Antibody variants against a Streptosporangiales helix-turn-helix protein

The target was a helix-turn-helix domain-containing protein from Streptosporangiales.

Target sequence (residues unprefixed): MSRRKENTMAIKPSPDPSSGFRLLRPEEAADRLGISRTKIYALLRRGEIRSVKIDGLRRISTTALEDYVADLERQVGAA

Starting antibody Fv (heavy chain H: and light chain L:, each numbered sequentially): VH: EVQLVESGGGLVKPGGSLRLSCAASGYTISKLSIHWVRQAPGKGLEWIGYILPYNGDTHYNEKFKTRFTISVDKAKNSAYLQMNSLRAEDTAVYYCTRTATGKGGLAYWGQGTLVTVSS VL: DIQMTQSPSSLSASVGDRVTITCRASEDIDDALAWYQQKPGKVPKLLIYDADTLQTGVPSRFSGTGSGTDYTLTISSLQPEDVATYFCQQEYTDSFTFGQGTKLEIK

Co-folded model of the target and the binder:
Amino acid sequence: MSRRKENTMAIKPSPDPSSGFRLLRPEEAADRLGISRTKIYALLRRGEIRSVKIDGLRRISTTALEDYVADLERQVGAA
Amino acid sequence: EVQLVESGGGLVKPGGSLRLSCAASGYTISKLSIHWVRQAPGKGLEWIGYILPYNGDTHYNEKFKTRFTISVDKAKNSAYLQMNSLRAEDTAVYYCTRTATGKGGLAYWGQGTLVTVSS
Amino acid sequence: DIQMTQSPSSLSASVGDRVTITCRASEDIDDALAWYQQKPGKVPKLLIYDADTLQTGVPSRFSGTGSGTDYTLTISSLQPEDVATYFCQQEYTDSFTFGQGTKLEIK
């Protein structure tokens, strides 16, 4: 079975109102955060955002991105 | 407070092996990268590599890639540097370091552990 | 790998002098540059990250400027306790590279 993009896995609508799970390129994740390419790669190297490799290509899940944002909000609230 | 303490340095003969430890306290090793840096006597700083503890990914200075291995044991809250095929030019103080959360730069340094490679 | 070249290799200056140390990267590092101070017999201490951001607790006489391939550390009024070797470091790639260091002495 050939691998397809994550959003095609949802042949039927998910009962969860959120969009389907997705793996983002680093530049896509950077666009969503409103930060530069340099900054997203710095975050990856520091381990601030989790990532996976697929066939040597670095990808960031939407869950990892959301966790990073939640961590940021917690740090601001603690400060 | 975040602290890093290196240990395991000492005298070793050329061709020998040694494992250095970096014990973390004041935080739990989980996601943030841990680096190793060395400094030969009277010389500058030389970056060795880093590890991402959450997935075990490592990145090395090409100079050391075949002889040195970085690892983490989360249960012991420690990182390690395994050094093989040691040479006289590997004589140095070895540091583990990490960034401050959300910031660039290596903000936390241990006190270092001395490795001497000599006949 | 990105080579980092510091200039000068050493210098002597008087207390109160303005001191500048430069760091040149072999390619554009987009401000991913840190500066460290190492006093004799001590461990390195982070001074500046992201080219111009002062680390907490570092005196305001230290500043960083630059962009692209050329970066500068400035000490606006040299103090006796600033005797140290200074290192730049790029963190733009997975292979973090230090400059060779600049030794600063007091005349």

Every structure and binding outcome here was computed, and none came from measurement.

With L:T93D + L:D94E, binding would probably have been about that of the starting design. Position 93 of CDR-L3 only grazed the target's Arg45 either way, while L:Glu94 kept the packing and salt bridge that L:Asp94 had made with that arginine. Either acid length seemed acceptable.

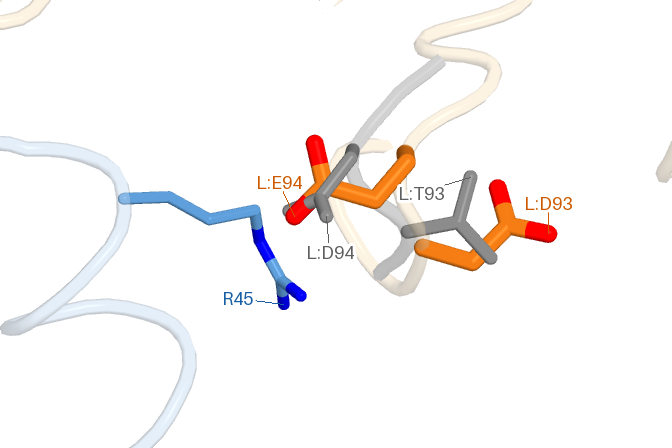
L:T93D + L:D94E beside Arg45, with old side chains gray, new ones orange and target residues blue. Only one of the repeated predictions is pictured each time, with dashes for its possible hydrogen bonds; a bond that most other predictions lack is treated as absent in the text.

The H:L32V + L:F96W variant's affinity was estimated to be far lower than that of the working design, still the starting sequence. In CDR-H1, the shorter valine gave up H:Leu32's packing on Glu48, and H:Lys31 lost its hydrogen bond to that residue's backbone. The bulkier L:Trp96 merely brushed Arg45, where phenylalanine had packed. Either change could have been responsible.

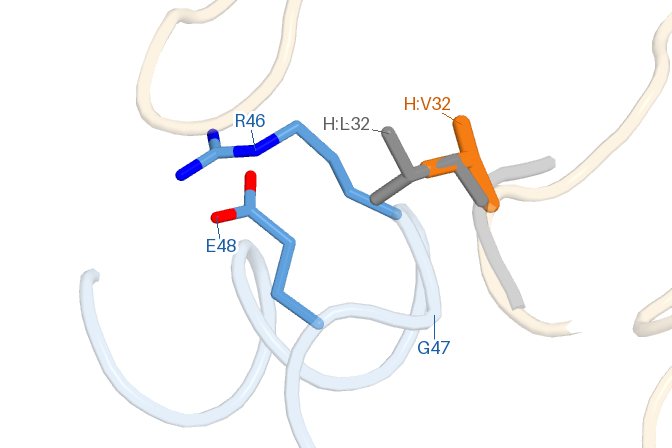
H:L32V with Arg46, Gly47 and Glu48.

H:L52M + L:Y92H appeared to impair predicted binding severely. Position 52 of CDR-H2 made only glancing contacts before and after. L:His92 retained the backbone hydrogen bond to Arg45 but lost tyrosine's packing on Thr38, and H:Lys31 let go of both Glu48 and Asp71.

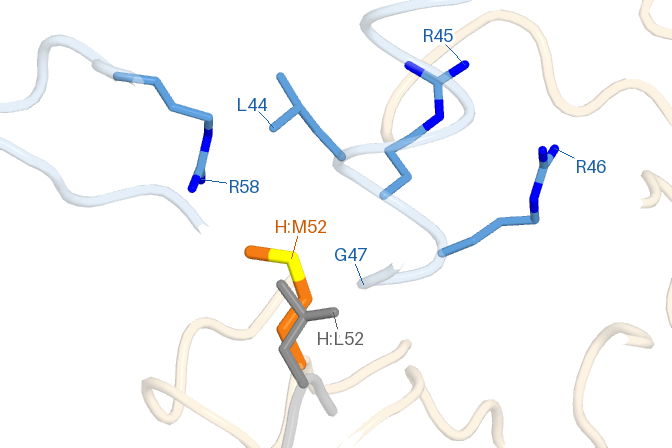
H:L52M with Leu44, Arg45, Arg46, Gly47 and Arg58.

H:Y50S + H:K103D lowered modelled affinity sharply, and the complex could not be placed reliably. H:Tyr50 had packed on Arg45, and H:Lys103 in CDR-H3 had hydrogen-bonded to Arg46 through its backbone. Serine probably could not replace the ring's surface, though the charge reversal may also have mattered.

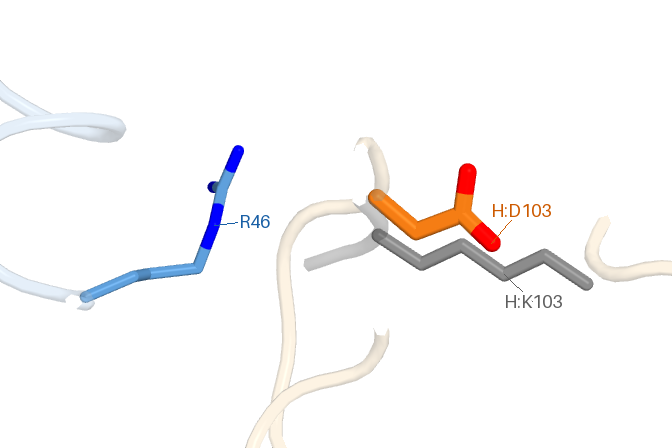
H:K103D with Arg46.

Computed against the working design, H:K31Q + H:Y54I was negative for binding. Glutamine still packed on Arg50, but lost lysine's salt bridge to Asp71 and moved its hydrogen bond from the backbone of Glu48 to that of Gly47. Isoleucine preserved neither H:Tyr54's packing on Arg50 nor its hydrogen bond to the Ser51 backbone. New packing by H:Asp57 on Lys53 apparently did not compensate.

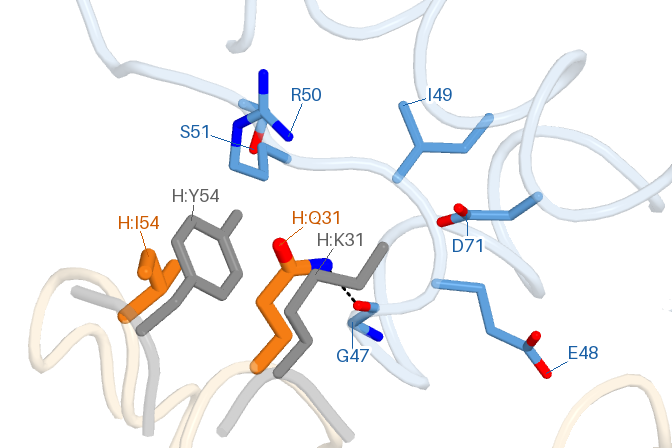
H:K31Q + H:Y54I with Gly47 through Ser51 and Asp71.

With H:L32R + L:T93S, binding would probably have been badly compromised. Arginine kept leucine's packing on Glu48 and added a salt bridge, while position 93 still only grazed Arg45. However, H:Lys31 lost its bonds to Glu48 and Asp71, and L:Asp94 stopped packing on Arg45. A new charge pair did not guarantee a better interface.

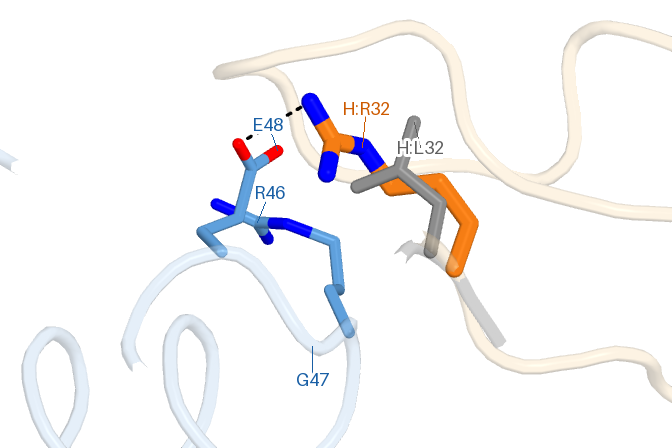
H:L32R with Arg46, Gly47 and Glu48.

The affinity of H:S33R + H:L52V was estimated to be far below the working design's, with no dependable bound arrangement. H:Leu52 had made only light contacts, but H:Ser33 had sat against Arg46 and hydrogen-bonded to the backbones of Arg45 and Arg46. A long, positive side chain plausibly met both crowding and repulsion there.

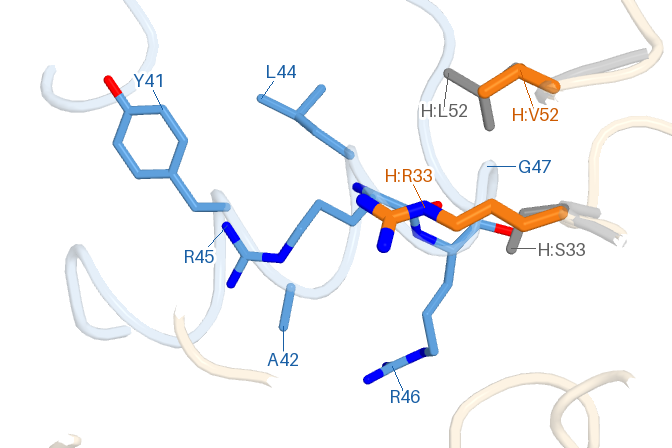
H:S33R + H:L52V laid onto the earlier design's pose, with Tyr41, Ala42 and Leu44 through Gly47.

H:P53T + H:T99A appeared to improve predicted binding, and this variant became the working design. Position 53 had no lasting target contact either way, and alanine packed on Arg46 as threonine had. Elsewhere, H:Leu32 gained packing on Arg46, H:Leu52 on Arg45 and H:Tyr54 on Gly47. This suggested a snugger heavy-chain fit, although H:Lys31 lost its bonds to Glu48 and Asp71, and L:Asp94 its packing on Arg45.

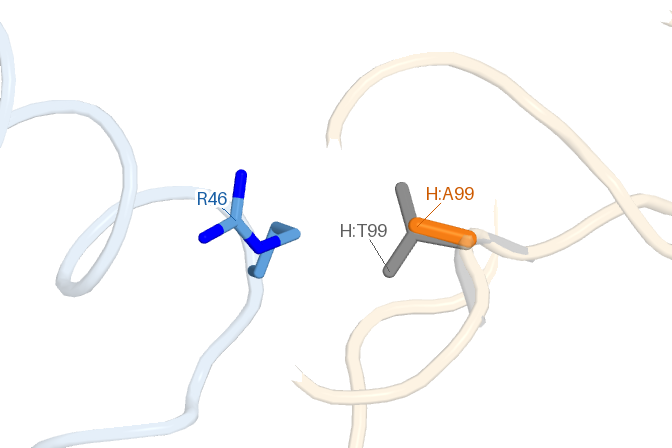
H:T99A with Arg46, the old binder laid onto the new pose.

H:L32F + H:A99L cut modelled affinity steeply and left the binding geometry uncertain. Both original residues had packed on Arg46, and H:Leu32 on Glu48 too. Enlarging two side chains around the same arginine may have overfilled the space.

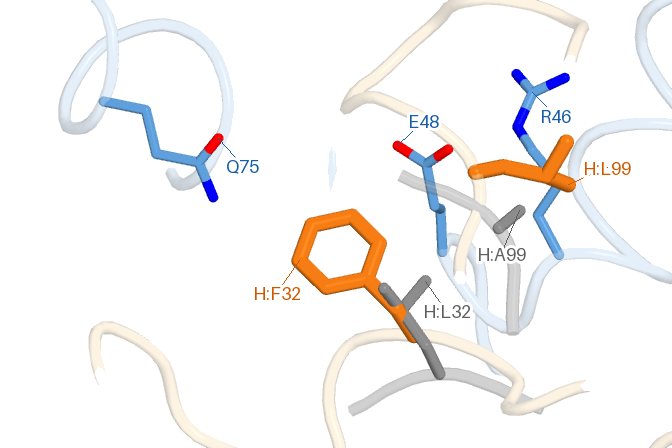
H:L32F + H:A99L with Arg46, Glu48 and Gln75.

The computed outcome of H:L52E + L:D31S was roughly flat, and neither change was kept. Glutamate traded leucine's packing on Arg45 for a salt bridge with Arg58, and H:Tyr54 lost its packing on Gly47, so gains and losses may have cancelled. Light-chain position 31 had no persistent target contact in either form.

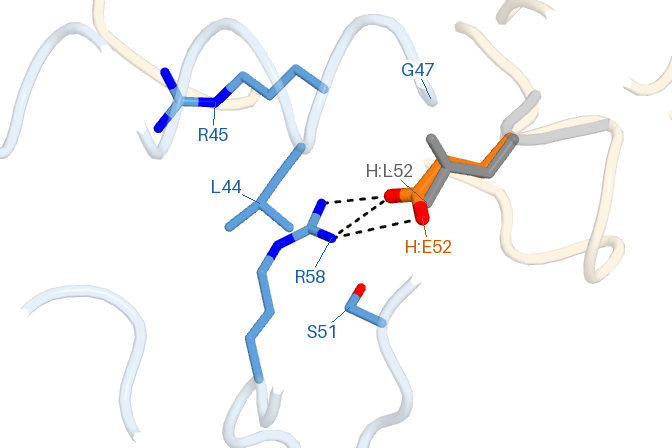
H:L52E with Leu44, Arg45, Gly47, Ser51 and Arg58.

With L:D28G + L:Y92W, binding would probably have been compromised. Position 28 of CDR-L1 made no steady contact before or after, and tryptophan kept tyrosine's packing on Thr38 and backbone hydrogen bond to Arg45. The contacts did not explain the decline.

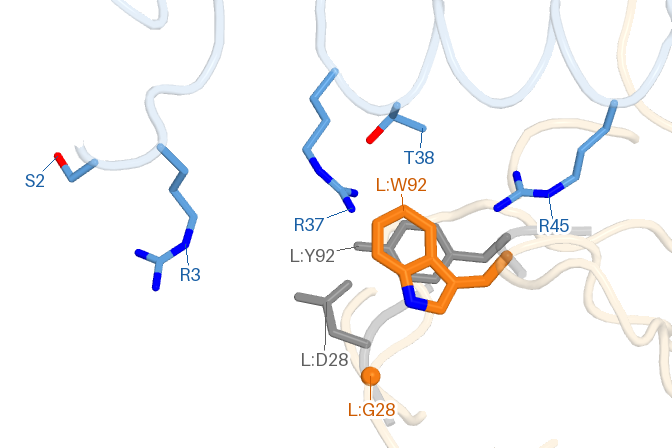
L:D28G + L:Y92W with Ser2, Arg3, Arg37, Thr38 and Arg45.

The H:D57E + L:Y92F variant's affinity was estimated to be higher than the working design's, and both changes were carried forward. Aspartate had formed a salt bridge with Arg58 alone, whereas the longer glutamate also reached Lys53, another basic strand residue. Phenylalanine kept the Thr38 packing and the backbone bond to Arg45, so the hydroxyl seemed dispensable. The added bridge was a plausible but unisolated cause.

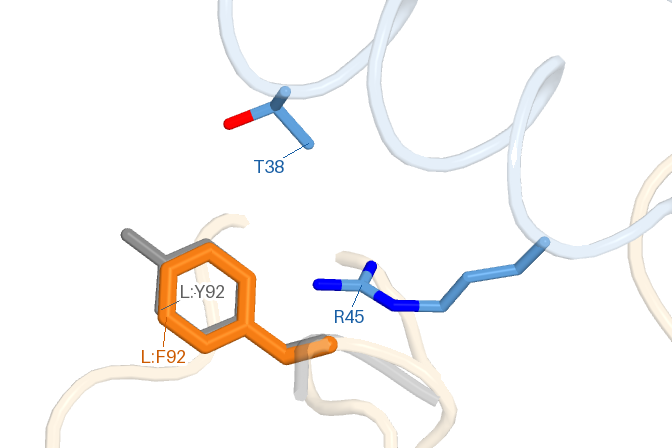
L:Y92F with Thr38 and Arg45.

H:L32R + L:A32E appeared to strengthen predicted binding, and the pair entered the working design. Where alanine had made no regular contact, L:Glu32 packed on Thr38 and formed a salt bridge with Lys39 on the target helix. H:Arg32 packed on Glu48 without a salt bridge and gave up leucine's contact with Arg46. H:Ser33 gained a hydrogen bond to the Gly47 backbone, while H:Tyr54 stopped packing there. Since H:L32R had fared poorly earlier, the glutamate or the altered background may have made the difference.

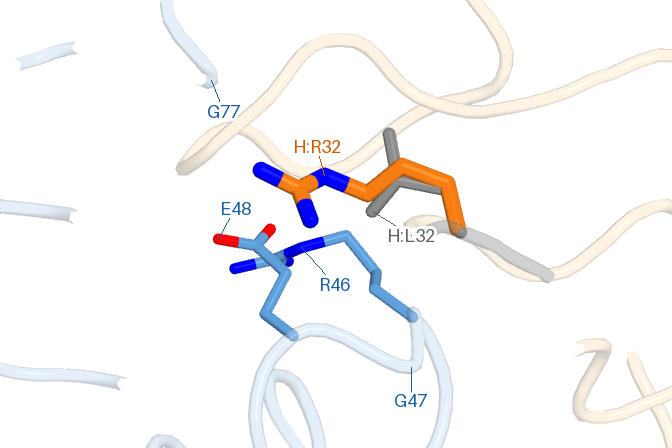
H:L32R with Arg46, Gly47, Glu48 and Gly77.

L:E32Y + L:F92H lowered modelled affinity. Tyrosine hydrogen-bonded to Thr38 and the Lys39 backbone and packed on Thr38 and Ala42, but Lys39 lost its salt bridges with both L:Glu32 and L:Asp50. Position 92 and L:Asp30 also stopped packing on Thr38. Neutral contacts seemed a poor exchange for charge pairing at this lysine.

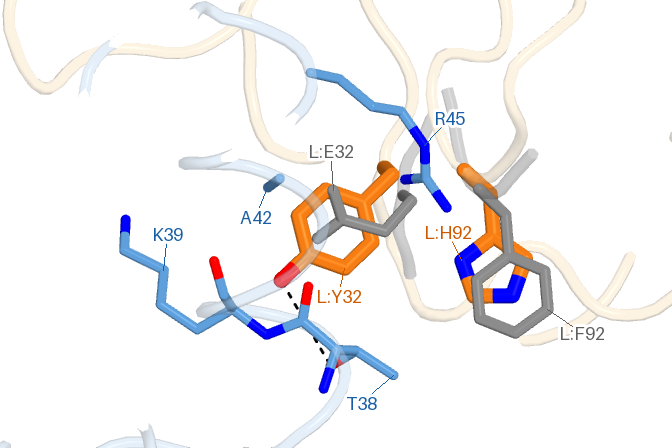
L:E32Y + L:F92H with Thr38, Lys39, Ala42 and Arg45.

Computed against the working design, H:L52I + L:T93I was strongly negative for binding. Position 93 remained peripheral, but H:Ile52 packed on Gly47 instead of Arg45, and the binder shifted. H:Ser33 lost its hold on Arg45 and Arg46. That loss apparently outweighed new salt bridges from H:Arg32 to Glu48 and Asp71, and a hydrogen bond from H:Tyr50 to the Arg45 backbone.

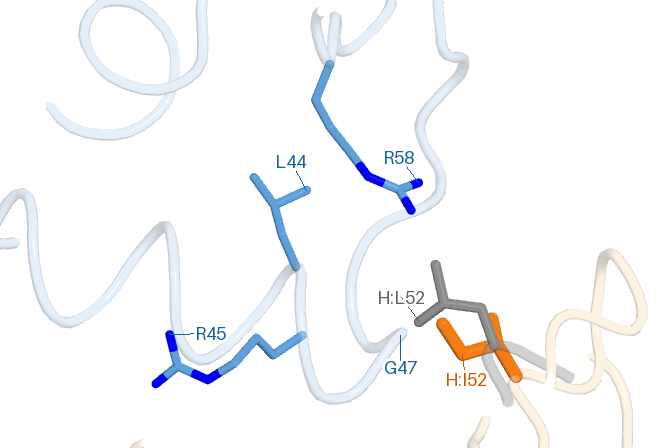
H:L52I with Leu44, Arg45, Gly47 and Arg58.

With H:S33T + L:F92D, binding would probably have been little altered, so the working design stood. Threonine reproduced all of serine's contacts with Arg45, Arg46 and Gly47. L:Asp92 kept the backbone bond to Arg45 but lost the Thr38 packing, and H:Tyr50 stopped packing on Arg45. A ring at position 92 therefore seemed optional here.

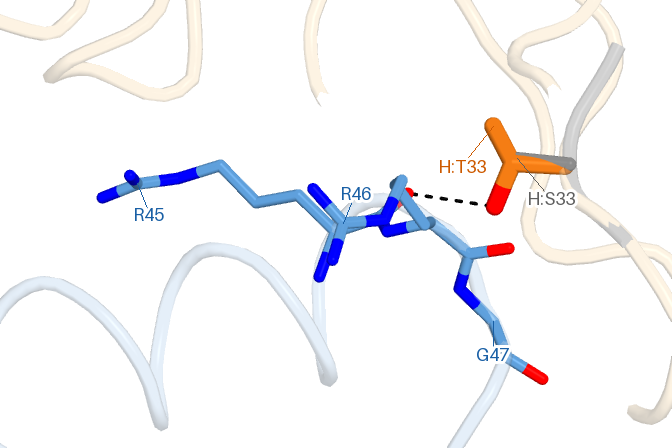
H:S33T with Arg45, Arg46 and Gly47.

The affinity of H:Y50E + H:E57Y was estimated to be far lower than the working design's, and no credible pose emerged. The changes removed both the ring that had packed on Arg45 and the acid that had paired with Arg58. Swapping their places apparently served neither arginine.

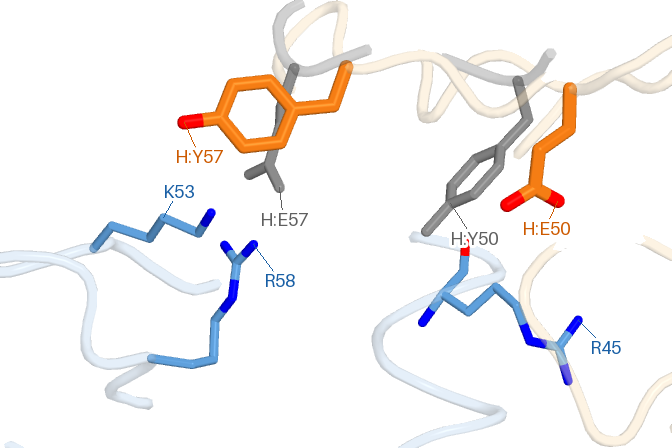
H:Y50E + H:E57Y with Arg45, Lys53 and Arg58.

The best design overall carried H:L32R + H:P53T + H:D57E + H:T99A + L:A32E + L:Y92F. It was predicted to bind far better than the starting design, with a confidently modelled interface.

Final sequence: VH: EVQLVESGGGLVKPGGSLRLSCAASGYTISKRSIHWVRQAPGKGLEWIGYILTYNGETHYNEKFKTRFTISVDKAKNSAYLQMNSLRAEDTAVYYCTRAATGKGGLAYWGQGTLVTVSS VL: DIQMTQSPSSLSASVGDRVTITCRASEDIDDELAWYQQKPGKVPKLLIYDADTLQTGVPSRFSGTGSGTDYTLTISSLQPEDVATYFCQQEFTDSFTFGQGTKLEIK

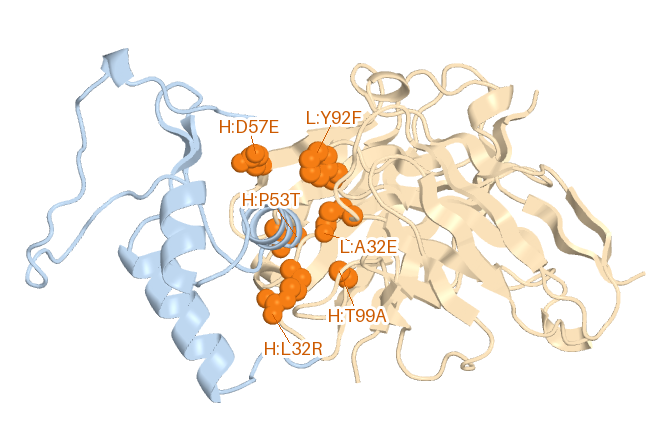
The whole final complex, with the target pale blue, the binder pale orange and side chains that differ from the start as orange spheres.

Because every variant combined two changes, individual preferences remained inferences. The predictions favored a close fit around the target's Arg45 through Glu48. This meant a small hydroxyl residue, serine or threonine, at H:33 to bond with the backbone, and a small residue at H:99 against Arg46. Arg45 was best enclosed by H:Tyr50, H:Leu52 and L:Phe96, with an acid at L:94. H:Tyr54 covered Arg50 and Ser51, while leucine or arginine at H:32 could pack on Glu48, depending on context.

Around that core, the predictions favored acids facing basic target residues: H:Glu57 toward Arg58, and L:Glu32 and L:Asp50 toward Lys39. Phenylalanine suited L:92 beside Thr38, although aspartate was tolerated. They argued against bulk at H:33 or H:99, replacing H:Tyr50, beta-branched residues at H:52, and extra salt bridges gained at the expense of the central backbone hydrogen bonds.